# Designing a minibinder for a bacterial ASCH domain-containing protein

The target is an ASCH domain-containing protein from bacteria.

Target sequence: MNLPRDEMAFRKQYQGLVLQRKLTTIFRPGNRIYPNWRGYKPGEVVTLRVIEKVGDDAKKIPPTFNDIKLKIKIAEIQVKNIEELSQKDFIGSSEDVQDITSLKQHLSHIYRKPISSYHKQLVTQITIAYLE

Starting binder: QLYDEDDYYFAHKKNPTREELKSMIQNLKDMGLEEAEELEEALENGASLEKLQEMLKEYIEREMPSPARHFLKALIKYKEENQ

In silico complex, binder last:
């Protein structure tokens, strides 16, 4: 089953921040502006979901979601070269992603190897507003 | 984490279209993944289902990046449904 296009998932470690409405800036790899893959529209209202347990693709174990659902608005969405980010772009981000270096480390961890120079490395910066 | 790779693994859209697969490949390129060119060739050249399944097995064994493995699963689904 697909995650609906109008849902946005977060891992459980960020649950406290989202329940406190403190997480307002997030980053996605690549170009995530609609109609691109898993893209969002400016101003769109989506449902925030929380992943209780991540899955394991090699063991065919699916992730599970807990019962948290929050309505959020895509207040701003911009695609940037990761090297063009400045300190102010990280205001409202999580503690583990506060600068270009930590963002790159985070992305490299997820992909399991260093992201090599291709032509450019793009990220999508999303500002969310909580409607509840 | 802030990323939806696990969502893709379990929430992958049933009946992916060729346009959706091209969009996914462009996202892999924008992410800077080296695997994107090999995967694009597999789509454009019409790699057989058997070849794609071999590639997926290798990608899993080599612990290749999850976005690349998820694309390959989507491409296999596409081939199965558009034989």
């Amino acid at each position: 089953m697909n995650l609906p296009r109008d849902e946005m998932a977060f891992r459980k470690q960020y649950q406290g921040l989202v329940l406190q409405r403190k997480l307002t800036t997030i980053f996605r790899p690549g170009n995530r502006i609609y109609p691109n893959w898993r893209g969002y529209k400016p101003g769109e209202v989506v449902t925030l979901r929380v992943i209780e347990k991540v899955g394991d693709d090699a063991k065919k174990i699916p992730p599970t979601f807990n019962d948290i659902k929050l309505k959020i608005k895509i207040a701003e969405i911009q695609v940037k070269n990761i090297e063009e980010l400045s300190q102010k772009d990280f205001i409202g981000s999580s503690e583990d992603v506060q600068d270009i270096t930590s963002l790159k480390q985070h992305l490299s961890h997820i992909y399991r190897k260093p992201i090599s120079s291709y032509h450019k490395q793009l990220v999508t910066q999303i500002t969310i507003a909580y409607l509840e | 984490q802030l990323y939806d790779e696990d969502d893709y693994y379990f929430a992958h859209k049933k009946n992916p279209t060729r346009e959706e697969l091209k969009s996914m490949i462009q996202n892999l390129k924008d992410m800077g993944l080296e695997e994107a060119e090999e995967l694009e060739e597999a789509l454009e050249n019409g790699a057989s289902l058997e070849k794609l399944q071999e590639m997926l097995k290798e990608y899993i064994e080599r612990e290749m990046p999850s976005p690349a493995r998820h694309f390959l699963k989507a491409l296999i689904k596409y081939k199965e449904e558009n034989q």

All structures and binding outcomes here come from computer predictions of the complex, and none is measured.

## Asn27Gln

Q: The starting binder is our first template. Its Asn27, in helix 2, hydrogen bonds to the backbone of target Asn31. What happens with glutamine?

A: The variant is expected to be a much weaker binder, and the template stays. No reliable complex is predicted. Glutamine keeps the amide but adds a carbon, so side-chain length probably matters here.

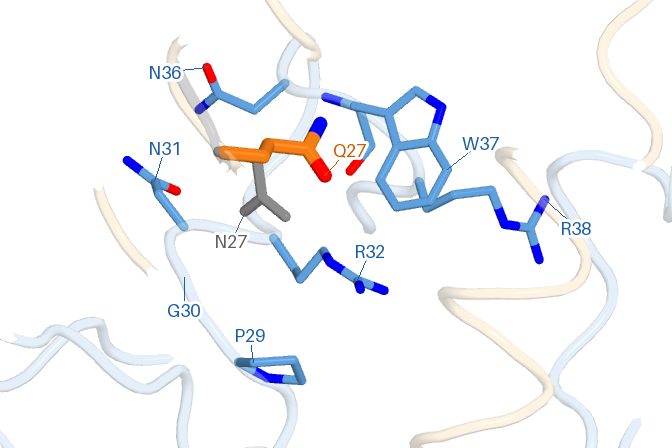
Asn27Gln laid onto the earlier pose near target Asn31 and Trp37, with the old side chain gray, the new one orange and target residues blue. Each close-up shows one of several predicted models, with close polar atoms joined by dashes; some don't hold up in repeat predictions, and the text doesn't count them.

## Lys73Ile

Q: Binder Lys73, in helix 5, forms a salt bridge with target Asp57. How does isoleucine compare?

A: It is expected to make a stronger binder, and the variant becomes the template. Ile73 only grazes Asp57, so the contacts don't explain the gain. The lysine's bridge may be dispensable because binder Arg69 already pairs with the same aspartate.

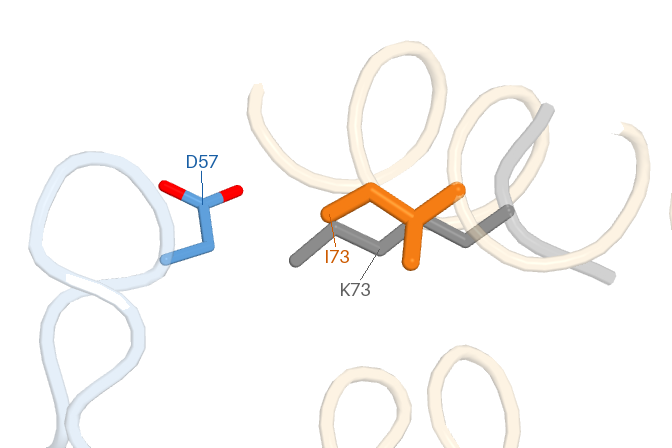
Lys73Ile beside target Asp57.

## Ser23Tyr

Q: In helix 2, binder Ser23 hydrogen bonds to the backbone of target Trp37. What does tyrosine do here?

A: A weaker binder is expected, so serine stays. Tyr23 rests against target Pro35 and Asn36, and the hydrogen bond is gone. Its hydroxyl, at the far end of a ring, probably cannot reach the spot that serine's does.

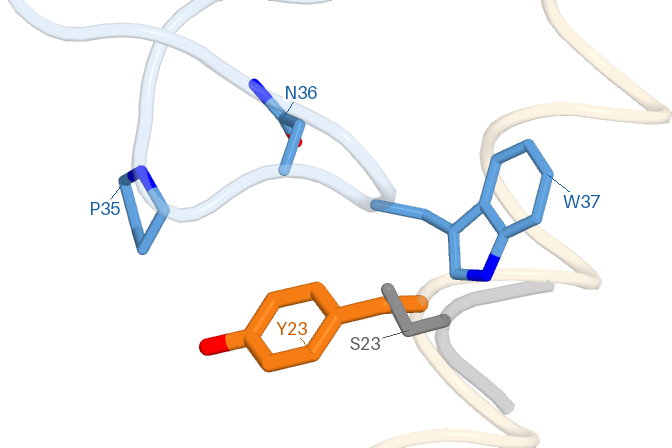
Ser23Tyr with target Pro35, Asn36 and Trp37.

## Gln1Phe and Leu2Phe

Q: At the binder's N-terminus, Gln1 hydrogen bonds with target Tyr14, Phe27, Ser93, Ser94 and His106, and touches Ile26. Leu2 brushes target Arg11, Tyr14 and Arg28. What if both become phenylalanine?

A: The variant is expected to bind about as well as the template, which is retained. Phe1 lies against target His109, and Phe2 against His106 and Ile110. Elsewhere, binder Asp4 gains a salt bridge with target Arg32, and binder Lys13 meets target Asn2. The new contacts may roughly offset the lost hydrogen bonds.

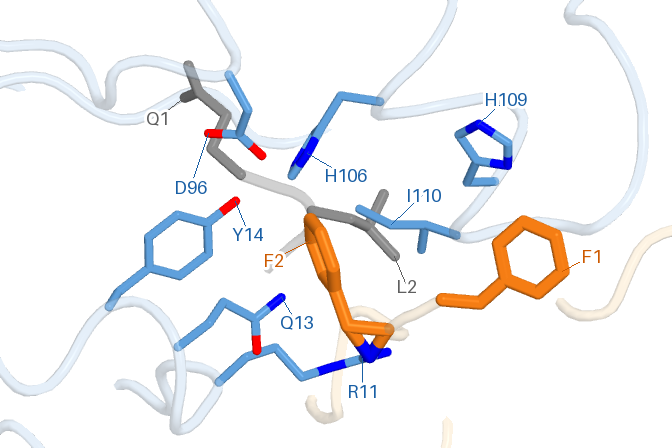
Gln1Phe and Leu2Phe near target His106, His109 and Ile110, with the old binder laid onto the new pose.

## Tyr3Gln and Asp30Gly

Q: Binder Tyr3, in the N-terminal loop, leans on target Arg28. Asp30, in helix 2, sits against target Gly30 and Leu122, sharing a backbone-to-backbone hydrogen bond with the latter. How do glutamine at 3 and glycine at 30 fare?

A: Together they are expected to give a much weaker binder, and neither is kept. The model finds no convincing placement on the target. Losing the ring could cost packing and glycine could loosen the helix, but the two effects cannot be separated.

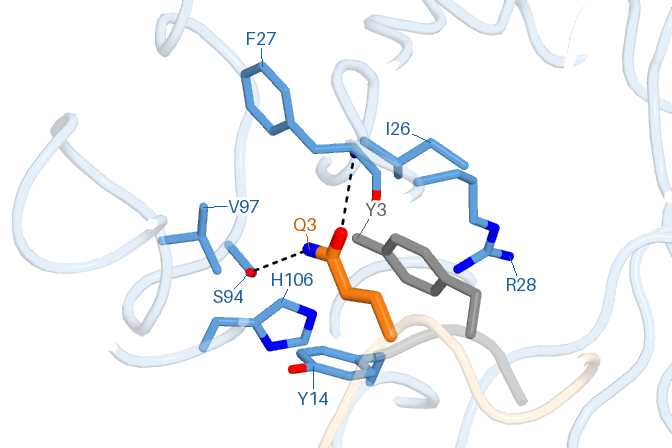
Tyr3Gln, with target residues including Tyr14, Phe27 and Arg28.

## Asp6Ile and Asn27Met

Q: Binder Asp6, in helix 1, has only slight contact with target Leu3, while Asn27 lies against target Trp37 in this template. What follows from making them isoleucine and methionine?

A: This variant is expected to be a far weaker binder and is set aside. Its position on the target is uncertain. A longer side chain at 27 may again be the trouble, though Asp6Ile could contribute.

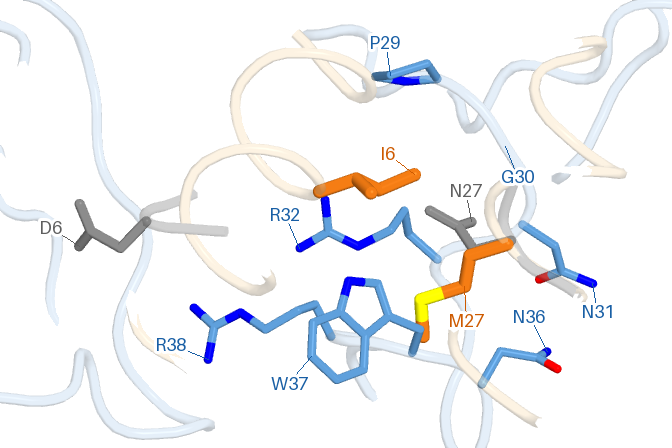
The Asp6Ile and Asn27Met variant laid onto the earlier pose, near target Asn31, Arg32 and Trp37.

## His12Leu

Q: Binder His12, in helix 1, has no consistent contact with the target. What does leucine change?

A: The result is expected to be a stronger binder, and Leu12 joins the template. It makes no consistent contact either, so the interface offers no explanation. Leucine favors helices more than histidine does and might steady this one.

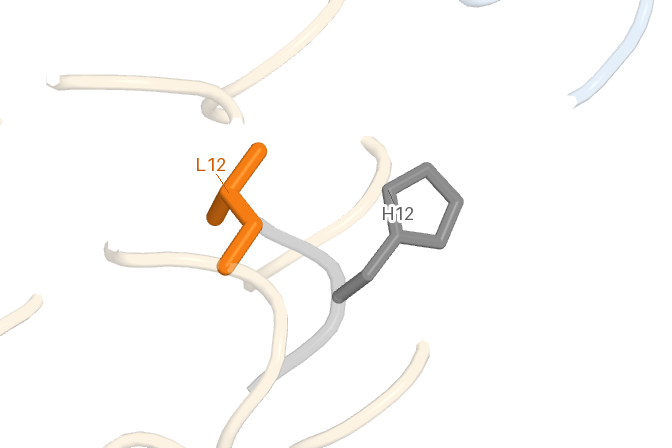
His12Leu, with no target residue near enough to draw.

## Ser23Pro

Q: Binder Ser23 still hydrogen bonds to the backbone of target Trp37. How does proline behave in its place?

A: We should expect a much weaker binder, so the template stands. Pro23 has no lasting target contact. Further along the helix, binder Asp30 loses touch with target Gly30, and binder Met31 with target Tyr111. Proline lacks the hydroxyl and probably also distorts helix 2, which would account for the wider losses.

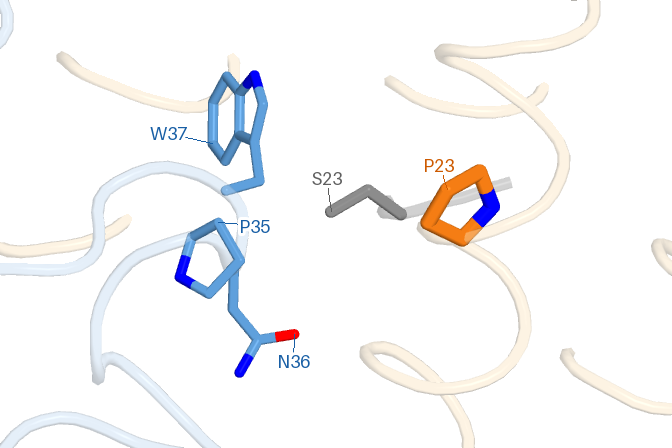
Ser23Pro near target Pro35, Asn36 and Trp37.

## Arg69Asn

Q: Binder Arg69, in helix 5, makes a salt bridge with target Asp57. What is the effect of asparagine?

A: The variant is expected to be a weaker binder, and arginine stays. Asn69 still touches Asp57 and hydrogen bonds to it, but binder His70 loses its packing there. Binder Gln1 gains a backbone hydrogen bond to target Arg28. A neutral amide is probably a poorer partner for Asp57, especially with the binder's Lys73 already gone.

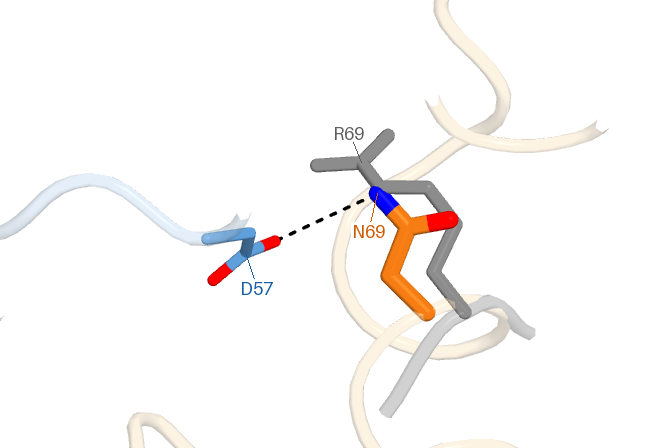
Arg69Asn beside target Asp57.

## Asp4Lys and Asn27Met

Q: Binder Asp4, in the N-terminal loop, sits against target Arg28 in a salt bridge, and Asn27 touches target Trp37. What happens with lysine at 4 and methionine at 27?

A: A far weaker binder is expected, and both substitutions are dropped. No dependable binding pose emerges. Lysine could repel Arg28, but Asn27Met also appears in an earlier variant with this outcome, so the charge reversal cannot be singled out.

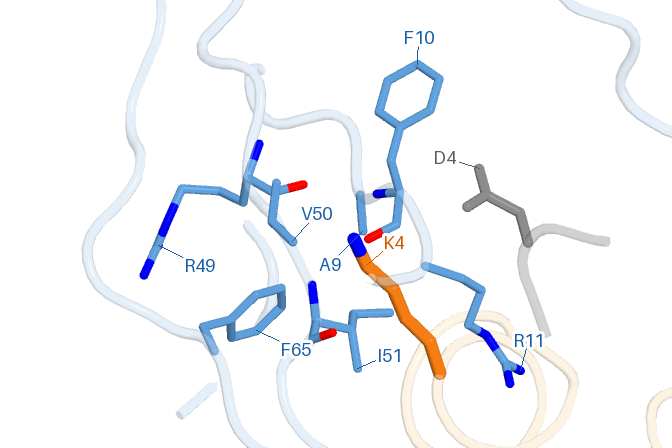
Asp4Lys laid onto the earlier pose, near target Ala9, Arg11 and Ile51.

## Asp30Lys

Q: Binder Asp30 nestles against target Gly30 and Leu122, with a backbone hydrogen bond to Leu122. How does lysine alone compare?

A: It is expected to make a much weaker binder, leaving the template unchanged. The complex is no longer predicted with confidence. Lysine has the same backbone groups, so the likely cause is its side chain, which is longer and opposite in charge.

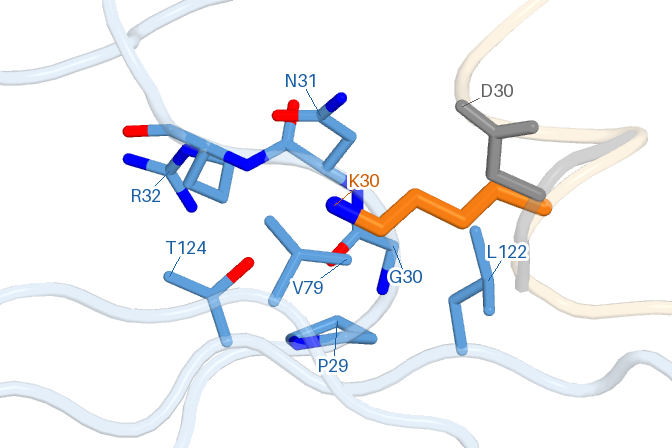
Asp30Lys laid onto the earlier pose, near target Gly30, Arg32 and Leu122.

## Ser23Lys and Arg69Ala

Q: Binder Ser23 bonds to the backbone of target Trp37, and binder Arg69 pairs with target Asp57. What if they become lysine and alanine?

A: The pair is expected to yield a much weaker binder and is not carried forward. The model cannot place it reliably. Other substitutions at each position are unfavorable on their own, so both may contribute here.

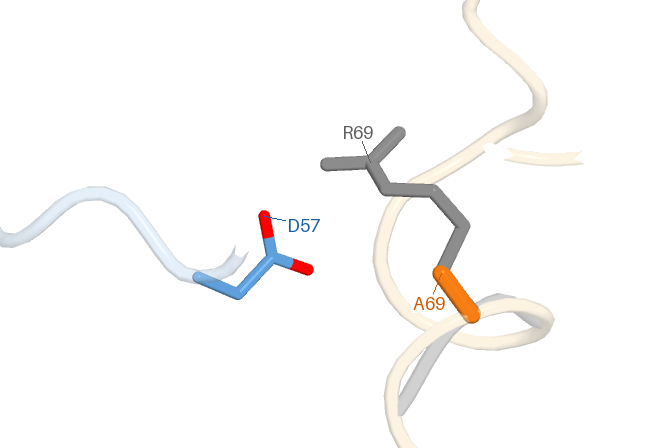
Arg69Ala laid onto the earlier pose, beside target Asp57.

## Asp30Leu

Q: Binder Asp30 holds its place against target Gly30 and Leu122. What does leucine, similar in shape but nonpolar, do there?

A: This too is expected to be a far weaker binder, so aspartate remains. There is no trustworthy pose to inspect. With glycine, lysine and leucine all appearing in poorly rated variants, the site seems to prefer a short, polar or acidic side chain.

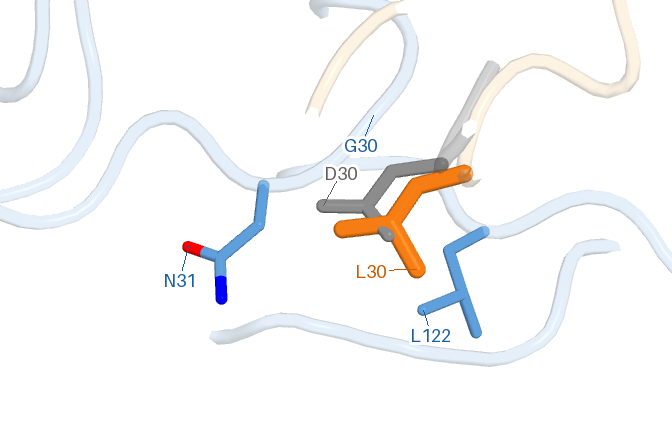
Asp30Leu with target Gly30, Asn31 and Leu122.

## Lys14Glu

Q: Binder Lys14, in the loop after helix 1, makes no regular target contact. What comes of reversing its charge with glutamate?

A: The variant is expected to be neither a stronger nor a weaker binder, and the template stays. Glu14 also keeps clear of the target, which probably explains why its charge matters little.

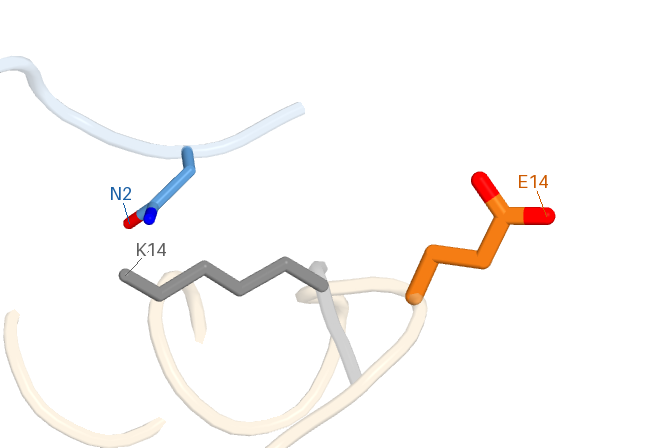
Lys14Glu near target Asn2.

## Glu20Trp

Q: Binder Glu20, in helix 2, just skims target Trp37. How does tryptophan fare at this position?

A: Expect a weaker binder; glutamate is retained. Trp20 finds no stable target contact, and binder Ser23 loses its hydrogen bond to the Trp37 backbone. The bulky ring may shift how this end of the helix sits, without adding packing in return.

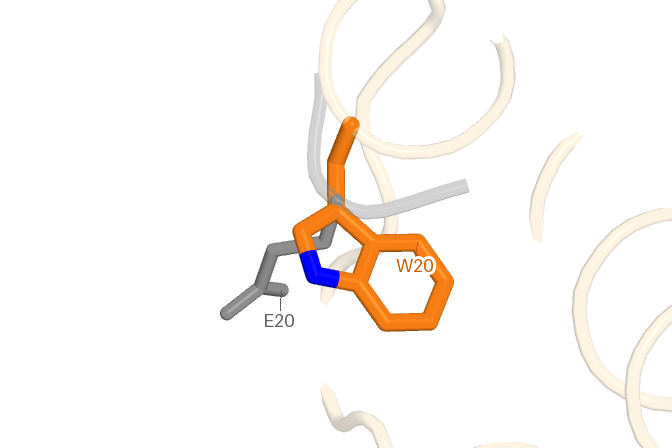
Glu20Trp, with no target residue within drawing range.

## Tyr8Leu and Asn27Gln

Q: Binder Tyr8, in helix 1, has no persistent target contact in this template, and Asn27 rests on target Trp37. What do leucine at 8 and glutamine at 27 bring?

A: The variant is expected to be a much weaker binder, and neither is adopted. Leu8 stays off the target. Gln27 touches target Asn31 and Trp37 and hydrogen bonds to both backbones, while binder Met31 loses contact with target Tyr111. The longer side chain may win its bonds by displacing the helix. That fits the result for Asn27Gln alone, though Tyr8Leu may share the cost.

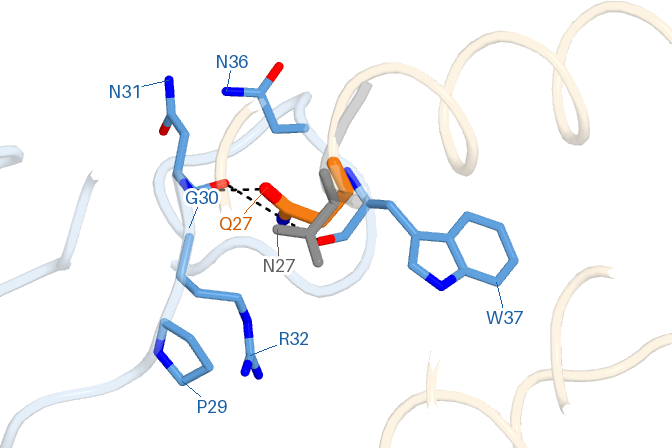
Asn27Gln with target Asn31, Asn36 and Trp37.

## Glu5Gln and Leu56Phe

Q: Binder Glu5, in the N-terminal loop, lightly touches target Arg11, and Leu56, in helix 4, has no regular target contact. What happens with glutamine at 5 and phenylalanine at 56?

A: A stronger binder is expected, and both enter the template. Gln5 lies against target Val54 and Gly55 and hydrogen bonds to the Gly55 backbone, while Phe56 merely brushes target Asp57. Binder Gln1 gains a hydrogen bond to target Ser94, binder Asp4 meets target Ile110, and binder Asp6 meets target Ala9. Binder His70 loses a hydrogen bond to Asp57.

Unlike glutamate's charged side chain, an amide can donate a hydrogen bond, which may help seat the loop. Neither substitution is tested alone, however.

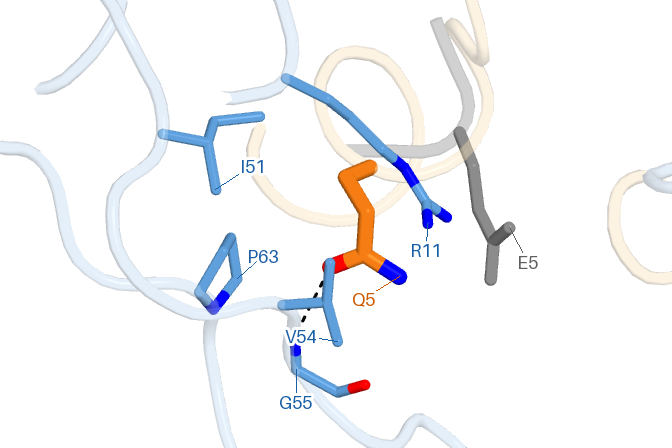
Glu5Gln with target Arg11, Ile51, Val54 and Gly55.

## Tyr9Phe

Q: Binder Tyr9, in helix 1, packs against target Asn2, Leu3, Pro62, Pro63 and Phe65. What does removing its hydroxyl do?

A: The phenylalanine variant is expected to be a stronger binder and becomes the template. Phe9 sits among target Met1, Leu3, Ile51, Pro63 and Phe65, a nonpolar patch that probably suits a plain ring better. Binder Leu2 also shifts, giving up target Arg11 to settle against Phe27, Val97 and Leu103. Both it and binder Gln1 lose backbone hydrogen bonds to target His106.

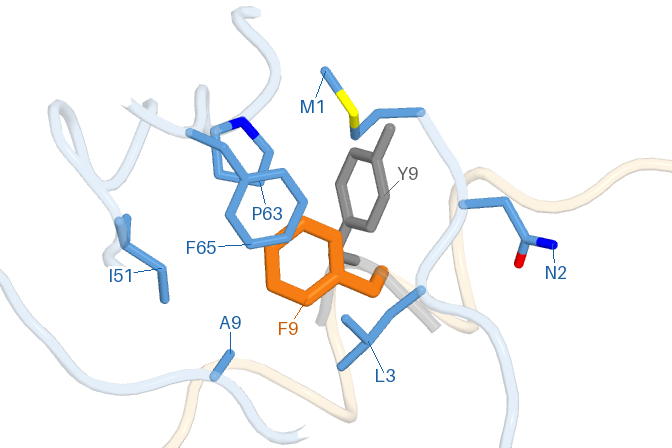
Tyr9Phe among target Met1, Leu3, Ile51, Pro63 and Phe65.

## Asp4Asn

Q: Binder Asp4 now lies against target Arg28 and forms salt bridges with both Arg28 and Arg32. How does neutral asparagine compare?

A: It is expected to give a weaker binder, so aspartate stays. Asn4 only grazes target Phe10, Arg11 and Ile51. Nearby, binder Leu2, Gln5 and Asp6 lose contact with target Val97, Ile51 and Trp37, respectively. Binder Ser66 gains a hydrogen bond to the backbone of target Ile110, and binder Pro67 meets target Tyr111. Since asparagine is nearly the same size, the negative charge is probably what anchors the loop.

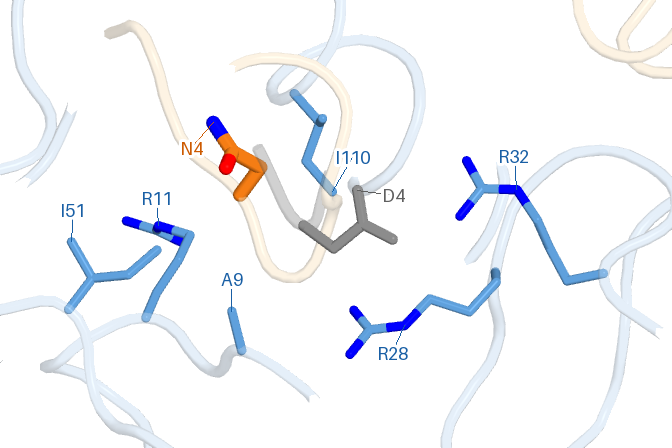
Asp4Asn with target Arg11, Arg28, Arg32 and Ile51.

## The final design

The best design is the Tyr9Phe variant, which also carries Glu5Gln, His12Leu, Leu56Phe and Lys73Ile. It is expected to be a much stronger binder than the starting design, and its interface is predicted with confidence.

Final binder: QLYDQDDYFFALKKNPTREELKSMIQNLKDMGLEEAEELEEALENGASLEKLQEMFKEYIEREMPSPARHFLIALIKYKEENQ

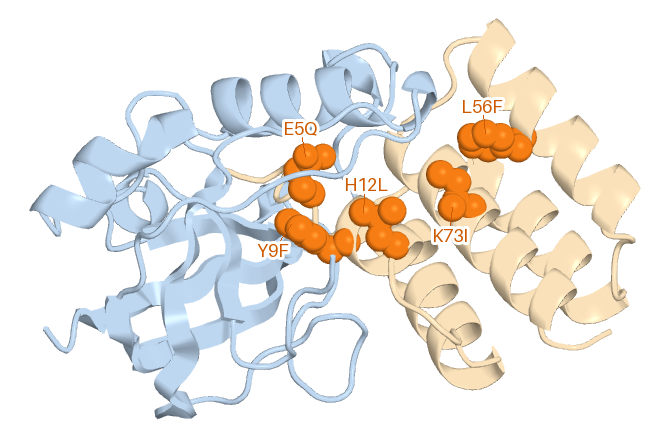
The final complex, with the target pale blue, the binder pale orange and side chains that differ from the start as orange spheres.

## What this target wants from a binder

The predictions favor short polar side chains along binder helix 2: Ser23 at the backbone of target Trp37, Asn27 at target Asn31 and Trp37, and Asp30 against target Gly30 and Leu122. Every variant that alters one of them is predicted to bind more weakly. Next to them, binder Met24 covers target Trp37, and binder Met31 touches target Pro29 and Tyr111.

They also favor particular charge pairs, with binder Asp4 facing target Arg28 and Arg32, and binder Arg69 facing target Asp57. The added positive charge at binder position 73 is unnecessary, and isoleucine is preferred.

In helix 1, the models prefer a nonpolar ring at position 9, against the patch around target Leu3, Ile51 and Phe65. They also prefer leucine at 12, which in the final complex reaches target Met1, Pro62 and Pro63. Binder Gln1 and Leu2 make extensive contacts, yet tolerate a joint change to phenylalanine. Gln5 and Phe56 are supported only as a pair.

The predictions argue against lengthening the side chain at binder position 27, placing proline or tyrosine at 23, placing lysine or leucine at 30, adding tryptophan at 20, and neutralizing 4 or 69.